Scientist: Let's start with the two chains. The target is an RNA-binding protein from Leptotrichiaceae, possibly one domain of it, and the binder is a nanobody.
Target sequence: MSKYLKTVSFWIDELIQDKDKYEIKEETQGKNLNIYVDVQKSCMGKIIGRNGNIITAIRNQINTISKKDKMNVKIIVKDI
Starting nanobody: EVQLVESGGGLVQAGGSLRLSCVASGIEFHRTYGAWYRQPPGNERDWVATIYDSKTDYADSVKGRFTVSRDNAKNTLYLQMNSLEPEDTATYYCWDAYNNIWGQGTLVTVSS

Computed backbone of the complex, before any changes:
């Protein structure tokens, strides 16, 4: 489990607080790391935020870390 | 690959109307969180409207004047803008929150 996956998992756990309603996994190819966040539709607003502010903040935190590591990290969200 | 293309911008007089379109490829808009943002000249990008799971939401400054909608058959997100004001002048962008993809933007200029 990468530090990126740990960081994203921490925020999703705090936002949803029900592990049955989301699943998170990572896929790595060289310097590219994708984090897939699958969330029940009913909780998607909690992850995105009204004006996209929450998912943007999470992405910005990850980008700060990944820049130091010279990694390209993407967070991809999907429902169900 | 996911791609979003906005169109429909232009010059319009205050009180007028425009409809913006955002055509998607590589995703289905009905399966994503779609939003419109705008960036006034020299300013930050501001949220305008959202459509997700058939629910819509609007920034206070455009509520009652703007309507977001989706045509699933054309995979297109729309923004109908009525009663336009000079303060609505901006480059308008659509956003796919799931993949973090932005369109190139379409310029709307509202003259007084």
């Amino acid at each position: 489990m990468s530090k990126y996956l740990k960081t994203v998992s921490f925020w999703i756990d705090e936002l949803i607080q029900d592990k049955d309603k989301y699943e998170i996994k990572e896929e790595t190819q060289g310097k590219n790391l994708n984090i897939y966040v699958d969330v029940q539709k009913s909780c998607m607003g909690k992850i995105i935020g009204r004006n996209g502010n929450i998912i943007t903040a999470i992405r910005n935190q990850i980008n700060t870390i990944s820049k130091k590591d010279k990694m390209n990290v993407k967070i991809i969200v999907k429902d169900i | 690959e996911v791609q979003l293309v906005e169109s429909g911008g232009g010059l319009v007089q205050a009180g007028g109307s425009l409809r913006l379109s955002c055509v998607a490829s590589g995703i289905e808009f009905h399966r994503t969180y779609g939003a419109w943002y705008r960036q006034p000249p020299g300013n930050e990008r501001d949220w305008v409207a959202t459509i997700y799971d058939s629910k819509t939401d609007y920034a206070d400054s455009v509520k009652g004047r703007f309507t977001v909608s989706r045509d699933n058959a054309k995979n297109t997100l729309y923004l109908q803008m009525n009663s336009l004001e000079p303060e609505d002048t901006a480059t308008y962008y659509c956003w796919d929150a799931y993949n973090n993809i932005w369109g190139q933007g379409t310029l709307v200029t509202v003259s007084s």
Which part of the target does the nanobody cover?

Colleague: A patch made of three pieces. One is helical, with K41, M44, G45, I48, I55, T56 and R59. One is the loop G49, R50, N51, G52 between helical stretches. The last is a strand, I75 to D79. So the site has a greasy middle, M44, I48, I55 and V77, with positive charges around it at K41, R50, K78 and R59, and one negative charge at D79. Residues in both chains are counted straight along the sequence, not by an antibody scheme.

Scientist: And how does the starting nanobody sit on it?

Colleague: In CDR1, Y33 lies on I48. In CDR2, Y52 covers K41 and M44, D53 pairs with K41, and D57 pairs with R50. In CDR3, W95 rests on G52 and I55, A97 on I48, Y98 on M44, V77 and K78, and N100 on R59. The framework residues Y37 and W47 reach the loop around R50 and N51. All of this is modelled: the structures and the binding outcomes we discuss are calculated, and nothing here has been measured at the bench.

Scientist: The first round takes Y52 in CDR2, the ring over target residues K41 and M44, and makes it a glutamine: Y52Q. What happens?

Colleague: It comes out far behind in the prediction, so the starting design remains the best design so far. Y52 lies broadly against K41 and M44, while Q52 only grazes M44. The hydrogen bond from the Y33 side chain to the backbone of target G49 goes too. A likely reason is that glutamine, polar and without a ring, covers this greasy, flat surface poorly.

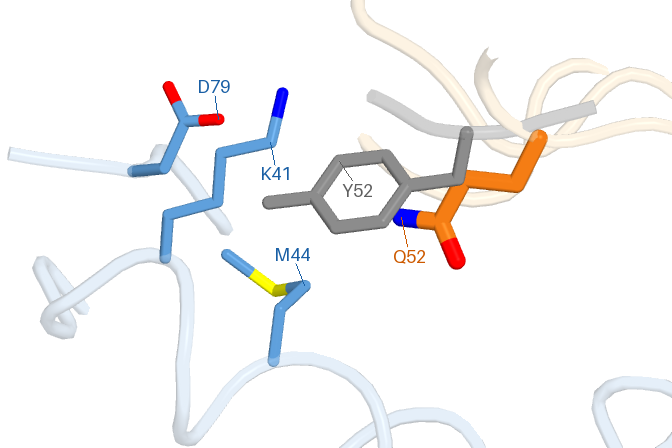
Close-up of Y52Q, with the old side chain in gray, the new one in orange and target residues K41, M44 and D79 in blue. The close-ups each come from a single predicted structure, whose polar contacts are dashed; only those that persist from model to model count as bonds in the text.

Scientist: Next is N99 in CDR3, at the edge of the site near target residues R59 and I76. The mutation is N99R. Does it matter?

Colleague: Hardly: predicted binding is about the same, and the starting design stays in place. N99 has only light contact with R59 and I76, and R99 has the same light contact. A side chain that does so little at the interface probably has little to lose when it is swapped, at least for arginine.

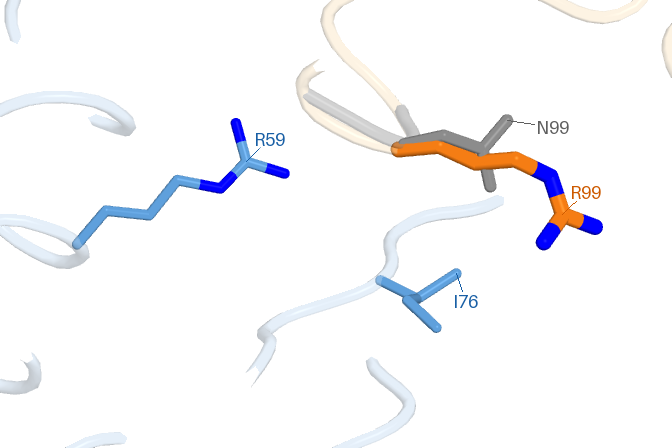
Close-up of N99R, with target residues R59 and I76.

Scientist: Now Y98 in CDR3. It lies on M44, V77 and K78, and its side chain hydrogen-bonds to target D79. The mutation is Y98W, one aromatic ring for a larger one.

Colleague: It is predicted to impair binding badly, and the best design so far is unchanged. That is surprising, because W98 still lies on M44, V77 and K78, touches D79 as well, and keeps its backbone hydrogen bonds to R59 and V77. What disappears is the side-chain hydrogen bond to D79, along with the one from Y33 to the backbone of G49. The contacts don't fully account for so large a drop; tryptophan's extra bulk may be part of it.

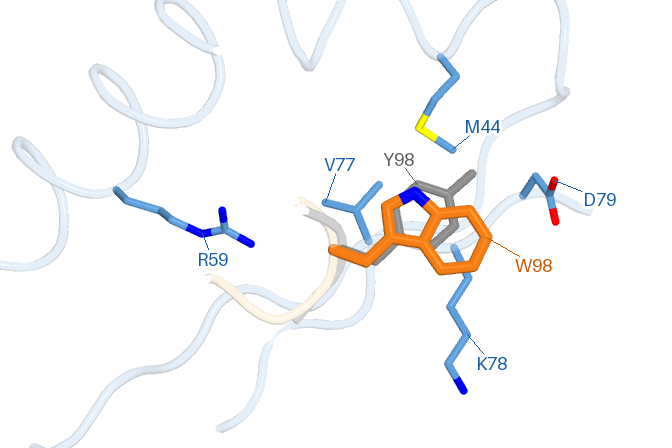
Close-up of Y98W, with target residues M44, R59, V77, K78 and D79.

Scientist: Back to CDR2 and D53, which forms a salt bridge with target K41. The mutation is D53F.

Colleague: Predicted binding is far weaker, and the mutation is dropped. D53 offers a negative charge to the positive K41. With F53, the model no longer settles on a docking arrangement it can trust, so there are no new contacts worth reading. The plain inference is that phenylalanine has no charge with which to answer the lysine.

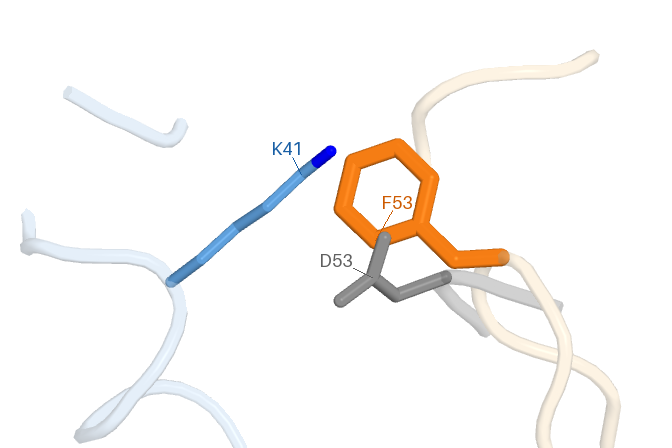
Close-up of D53F, with the variant laid onto the earlier design's pose and target residue K41 shown.

Scientist: Same position, different replacement: D53P. Proline is small, uncharged and rigid.

Colleague: This one also falls far behind, and D53 stays. Here the model docks the nanobody in a different way altogether, with P53 against target residue E14, well away from the original site. Again the negative charge facing K41 is gone, which probably matters, though proline's stiffening of the loop could contribute.

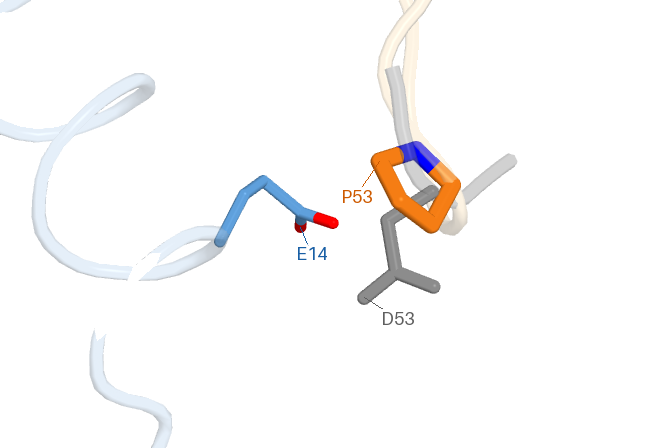
Close-up of D53P, with the old binder laid onto the new pose and target residue E14 shown.

Scientist: N99 comes up again, the CDR3 residue that brushes R59 and I76. This time it becomes an aspartate: N99D.

Colleague: It is predicted to impair binding severely, so asparagine is kept. The interface can't be modelled reliably with D99, which leaves no contacts to compare. On charge alone, an acid near the positive R59 might look attractive, so simple electrostatics doesn't explain this. The cause stays open.

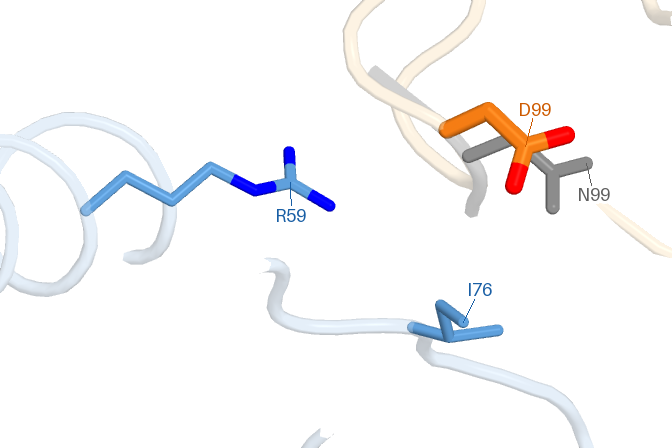
Close-up of N99D, with target residues R59 and I76.

Scientist: On to D57, the other acid in CDR2, which pairs with target R50 in the loop. The mutation is D57W.

Colleague: It lands far behind the best design so far, which carries on unaltered. D57 both touches R50 and forms a salt bridge with it. W57 is large and neutral, and the prediction loses its grip on how the two proteins fit together. The loss of a negative charge opposite an arginine is the simplest explanation.

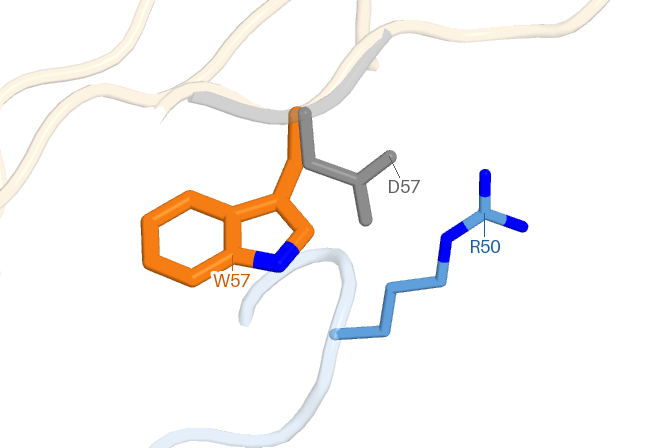
Close-up of D57W, with the variant laid onto the earlier design's pose and target residue R50 shown.

Scientist: And a small replacement at the same place, D57P?

Colleague: Much weaker predicted binding again, and D57 remains. P57 can't form the salt bridge with R50 either, and once more no dependable docking emerges. Since a large neutral residue and a small neutral one both fail here, the missing charge looks a better suspect than size.

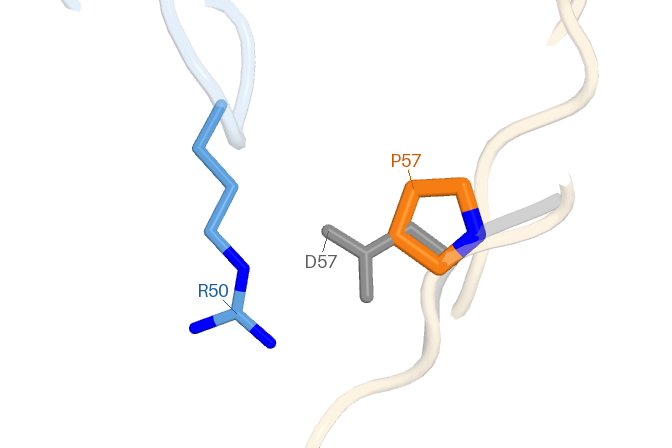
Close-up of D57P, with the variant laid onto the earlier design's pose and target residue R50 shown.

Scientist: Now N100, near the end of CDR3, whose side chain lies against target R59. The mutation is N100Y.

Colleague: Far behind in the prediction, so N100 is kept. The asparagine is a compact, polar neighbour for R59. With tyrosine there, the model gives no binding arrangement it stands behind. Y100 is much larger, and it may simply be hard to accommodate at this spot.

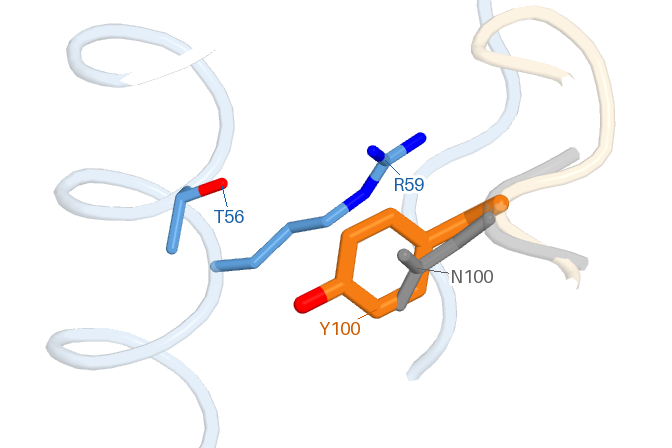
Close-up of N100Y, with the variant laid onto the earlier design's pose and target residues T56 and R59 shown.

Scientist: What about a closer relative, N100Q? It carries the same amide group on a slightly longer side chain.

Colleague: It fares no better than a modest swap should fear: predicted binding is far weaker, and the design doesn't change. The contact with R59 can no longer be placed with any confidence. As the chemistry is nearly identical, the extra length is the obvious difference, which hints that this position has little tolerance for size.

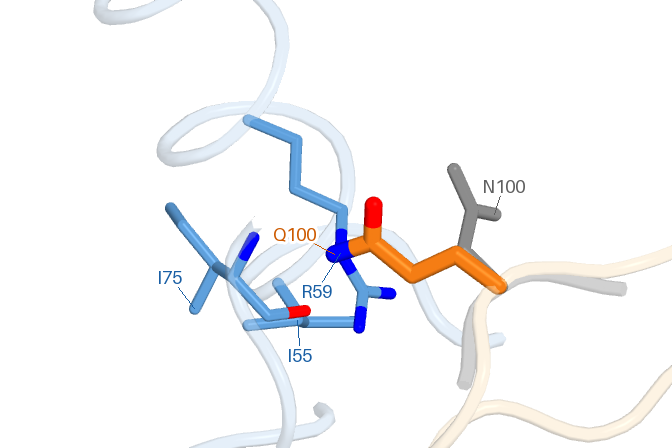
Close-up of N100Q, with the variant laid onto the earlier design's pose and target residues I55, R59 and I75 shown.

Scientist: Y52 returns, the tyrosine over K41 and M44. The mutation is Y52V, which is greasy but much smaller.

Colleague: It is predicted to impair binding strongly, and tyrosine holds its place. V52 leaves the model without a trustworthy pose. Valine is hydrophobic, so greasiness alone doesn't seem to be enough; the broad ring spanning K41 and M44 is probably what is missed.

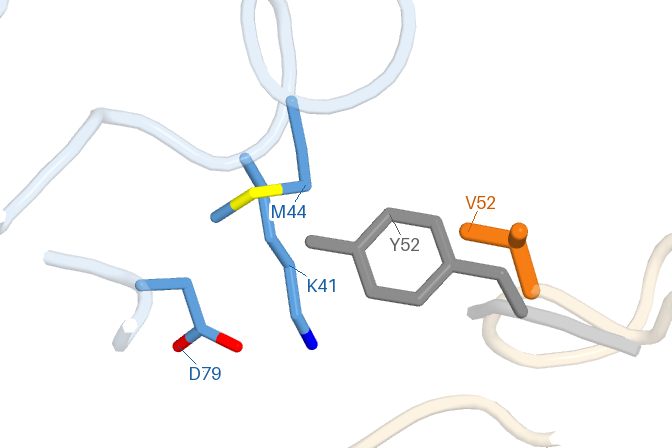
Close-up of Y52V, with the variant laid onto the earlier design's pose and target residues K41, M44 and D79 shown.

Scientist: And Y98 once more, between M44, V77 and K78, with its hydrogen bond to D79. The mutation is Y98D.

Colleague: Predicted binding drops sharply, and Y98 stays for now. No reliable interface comes out with D98. The aspartate would put a small negative charge where a ring sits among greasy residues, and close to target D79, which is itself negative. Either feature could plausibly hurt.

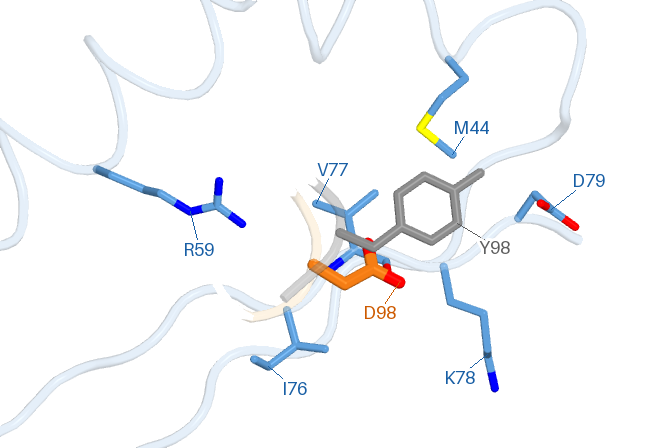
Close-up of Y98D, with the variant laid onto the earlier design's pose and target residues M44, R59, I76, V77, K78 and D79 shown.

Scientist: Y58, at the end of CDR2, is one we haven't touched. It hydrogen-bonds to target R50. The mutation is Y58I.

Colleague: No real change is predicted, and the mutation isn't carried forward. The hydrogen bond comes from the backbone of residue 58, not its side chain, and I58 keeps it. The nanobody's D60 also picks up a salt bridge with R50, yet that brings no visible gain. The side chain here probably contributes little to binding.

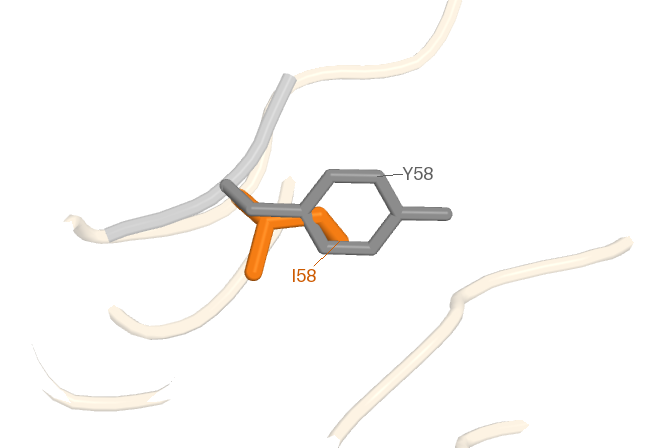
Close-up of Y58I, where no target residue is close enough to be drawn.

Scientist: Another try at Y52: Y52R, a long, positively charged side chain over K41 and M44.

Colleague: It comes out behind, though not by as much as the glutamine or the valine did, and Y52 is retained. R52 makes only slight contact with K41 and G45, and the cover over M44 is lost. Placing a positive charge beside the positive K41 is unlikely to help, and the ring is missing here too.

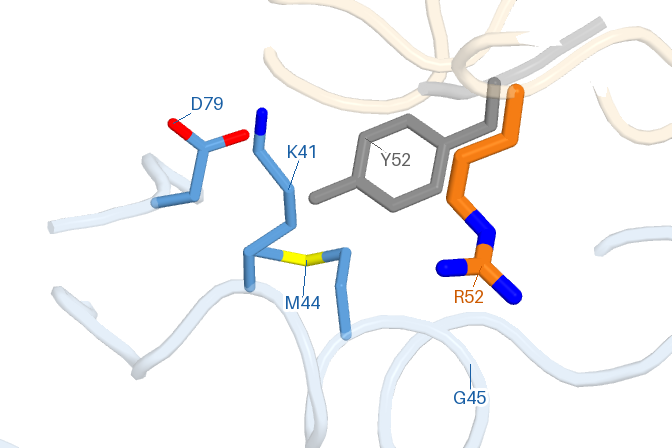
Close-up of Y52R, with target residues K41, M44, G45 and D79.

Scientist: Y98 again, now with Y98F. That keeps the ring and removes only the hydroxyl, and so the hydrogen bond to D79.

Colleague: This one comes out ahead in the prediction and becomes the best design so far. F98 still lies on M44, V77 and K78 and keeps its backbone hydrogen bonds to R59 and V77. D79 isn't left alone, because the nanobody's Y52 now hydrogen-bonds to it. W95 loses its contact with I55, so not everything improves. A plausible reading is that a purely greasy ring of this size suits the spot beside M44 and V77. It also means that losing the D79 bond can't, by itself, explain why tryptophan did so badly.

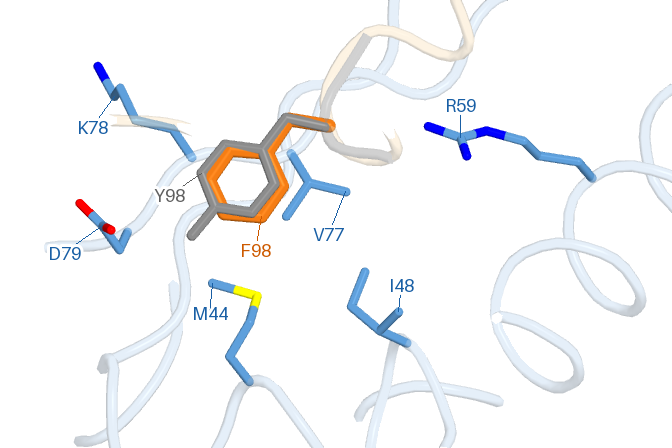
Close-up of Y98F, with target residues M44, I48, R59, V77, K78 and D79.

Scientist: With F98 in place, the next round goes to its neighbour A97, whose backbone hydrogen-bonds to target R59. The mutation is A97Q.

Colleague: Far weaker in the prediction, so the design with F98 stands. Any side chain at 97 could in principle make that backbone bond, but with Q97 the docking becomes too uncertain to read. Alanine is tiny, and a longer, polar side chain may not fit in the space it leaves.

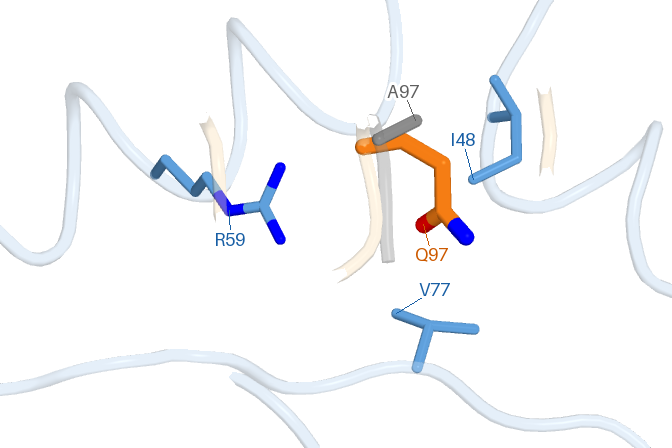
Close-up of A97Q, with target residues I48, R59 and V77.

Scientist: Now CDR1. Y33 sits against target residues M44 and I48 in the design with F98. The mutation is Y33W.

Colleague: Predicted binding is stronger, and W33 joins F98 in the best design so far. W33 keeps M44 and I48 and extends onto G45. In CDR3, W95 regains its contact with I55. The wider aromatic surface probably covers more of this greasy part of the helix.

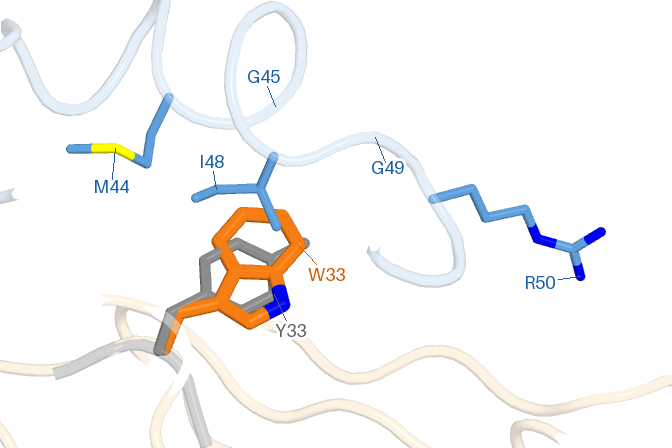
Close-up of Y33W, with target residues M44, G45, I48, G49 and R50.

Scientist: N100Y was tried on the starting design. Here it is again, on the design carrying F98 and W33, with N100 still resting on R59. Does the new background change the answer?

Colleague: It still comes out behind, but less severely than before, and N100 is kept. This time there is an interface to look at. Y100 touches I55, T56 and R59 and hydrogen-bonds to T56, which is more than the asparagine manages. But the backbone hydrogen bonds from A97 and F98 to R59 are lost, and so is the contact between F98 and I48. The larger side chain seems to win contacts of its own at the expense of its neighbours'.

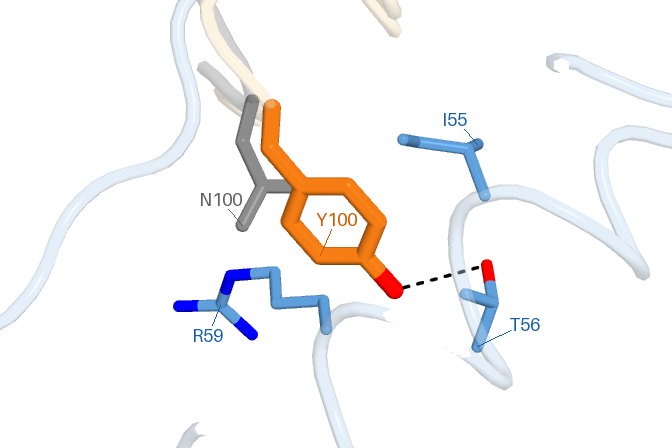
Close-up of N100Y in the design carrying F98 and W33, with target residues I55, T56 and R59.

Scientist: And A97 again, which touches I48 and hydrogen-bonds to R59 through its backbone. The mutation is A97Y.

Colleague: It falls far behind, and alanine stays. The model can't settle on an interface with Y97. Glutamine failed here as well, so a polar and an aromatic replacement share the same problem, and bulk is what they have in common.

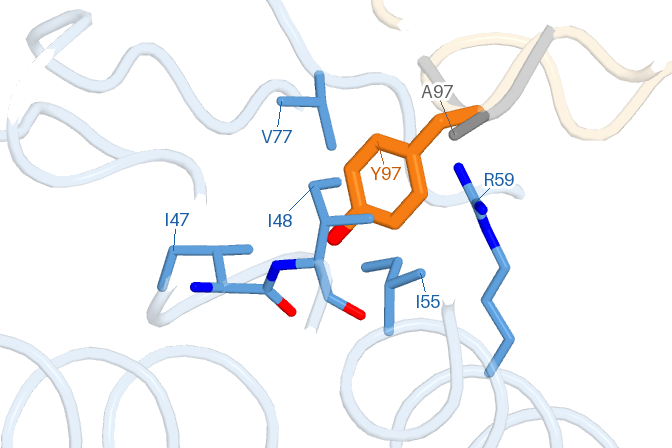
Close-up of A97Y, with the variant laid onto the earlier design's pose and target residues I47, I48, I55, R59 and V77 shown.

Scientist: So where does that leave us?

Colleague: With the starting nanobody plus two mutations, Y98F and Y33W. Together they are predicted to bind far better than the start, in an interface the model is confident about. Whether it binds in reality is unknown.
Final design: EVQLVESGGGLVQAGGSLRLSCVASGIEFHRTWGAWYRQPPGNERDWVATIYDSKTDYADSVKGRFTVSRDNAKNTLYLQMNSLEPEDTATYYCWDAFNNIWGQGTLVTVSS

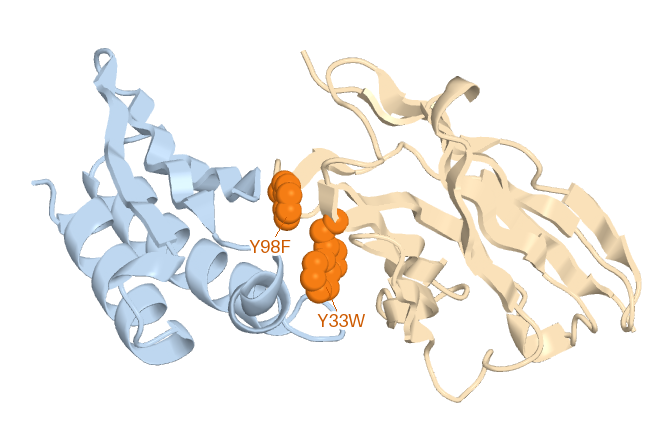
The whole final complex, with the target in pale blue, the binder in pale orange, and the side chains that differ from the start as orange spheres.

Scientist: What does this target want from a binder, then?

Colleague: The predictions favor aromatic cover over the greasy middle and negative charge at two points on the rim. At 98, the ring beside M44 and V77 should be phenylalanine: tyrosine is workable, while tryptophan and aspartate are strongly disfavored. At 33, tryptophan over M44, G45 and I48 is preferred to tyrosine, though it was only tested with F98 already present. At 52, keep tyrosine over M44; glutamine, valine and arginine all lose out.

Scientist: And the charges?

Colleague: Keep aspartate at 53 to face K41 and at 57 to face R50. Only neutral replacements were tried, so the case for charge is good, but whether glutamate would serve is untested.

Scientist: Where should a designer hold back?

Colleague: At 97 and 100, next to I48 and R59. The predictions favor small residues there, alanine and asparagine, and extra contacts from a bigger side chain don't make up for disturbing the neighbours. Position 58 tolerates isoleucine, since its bond to R50 comes from the backbone. Position 99 accepts arginine but not aspartate, for reasons the contacts don't show. W95, Y37 and W47 also touch the target, but they were never varied, so their importance is still an open question.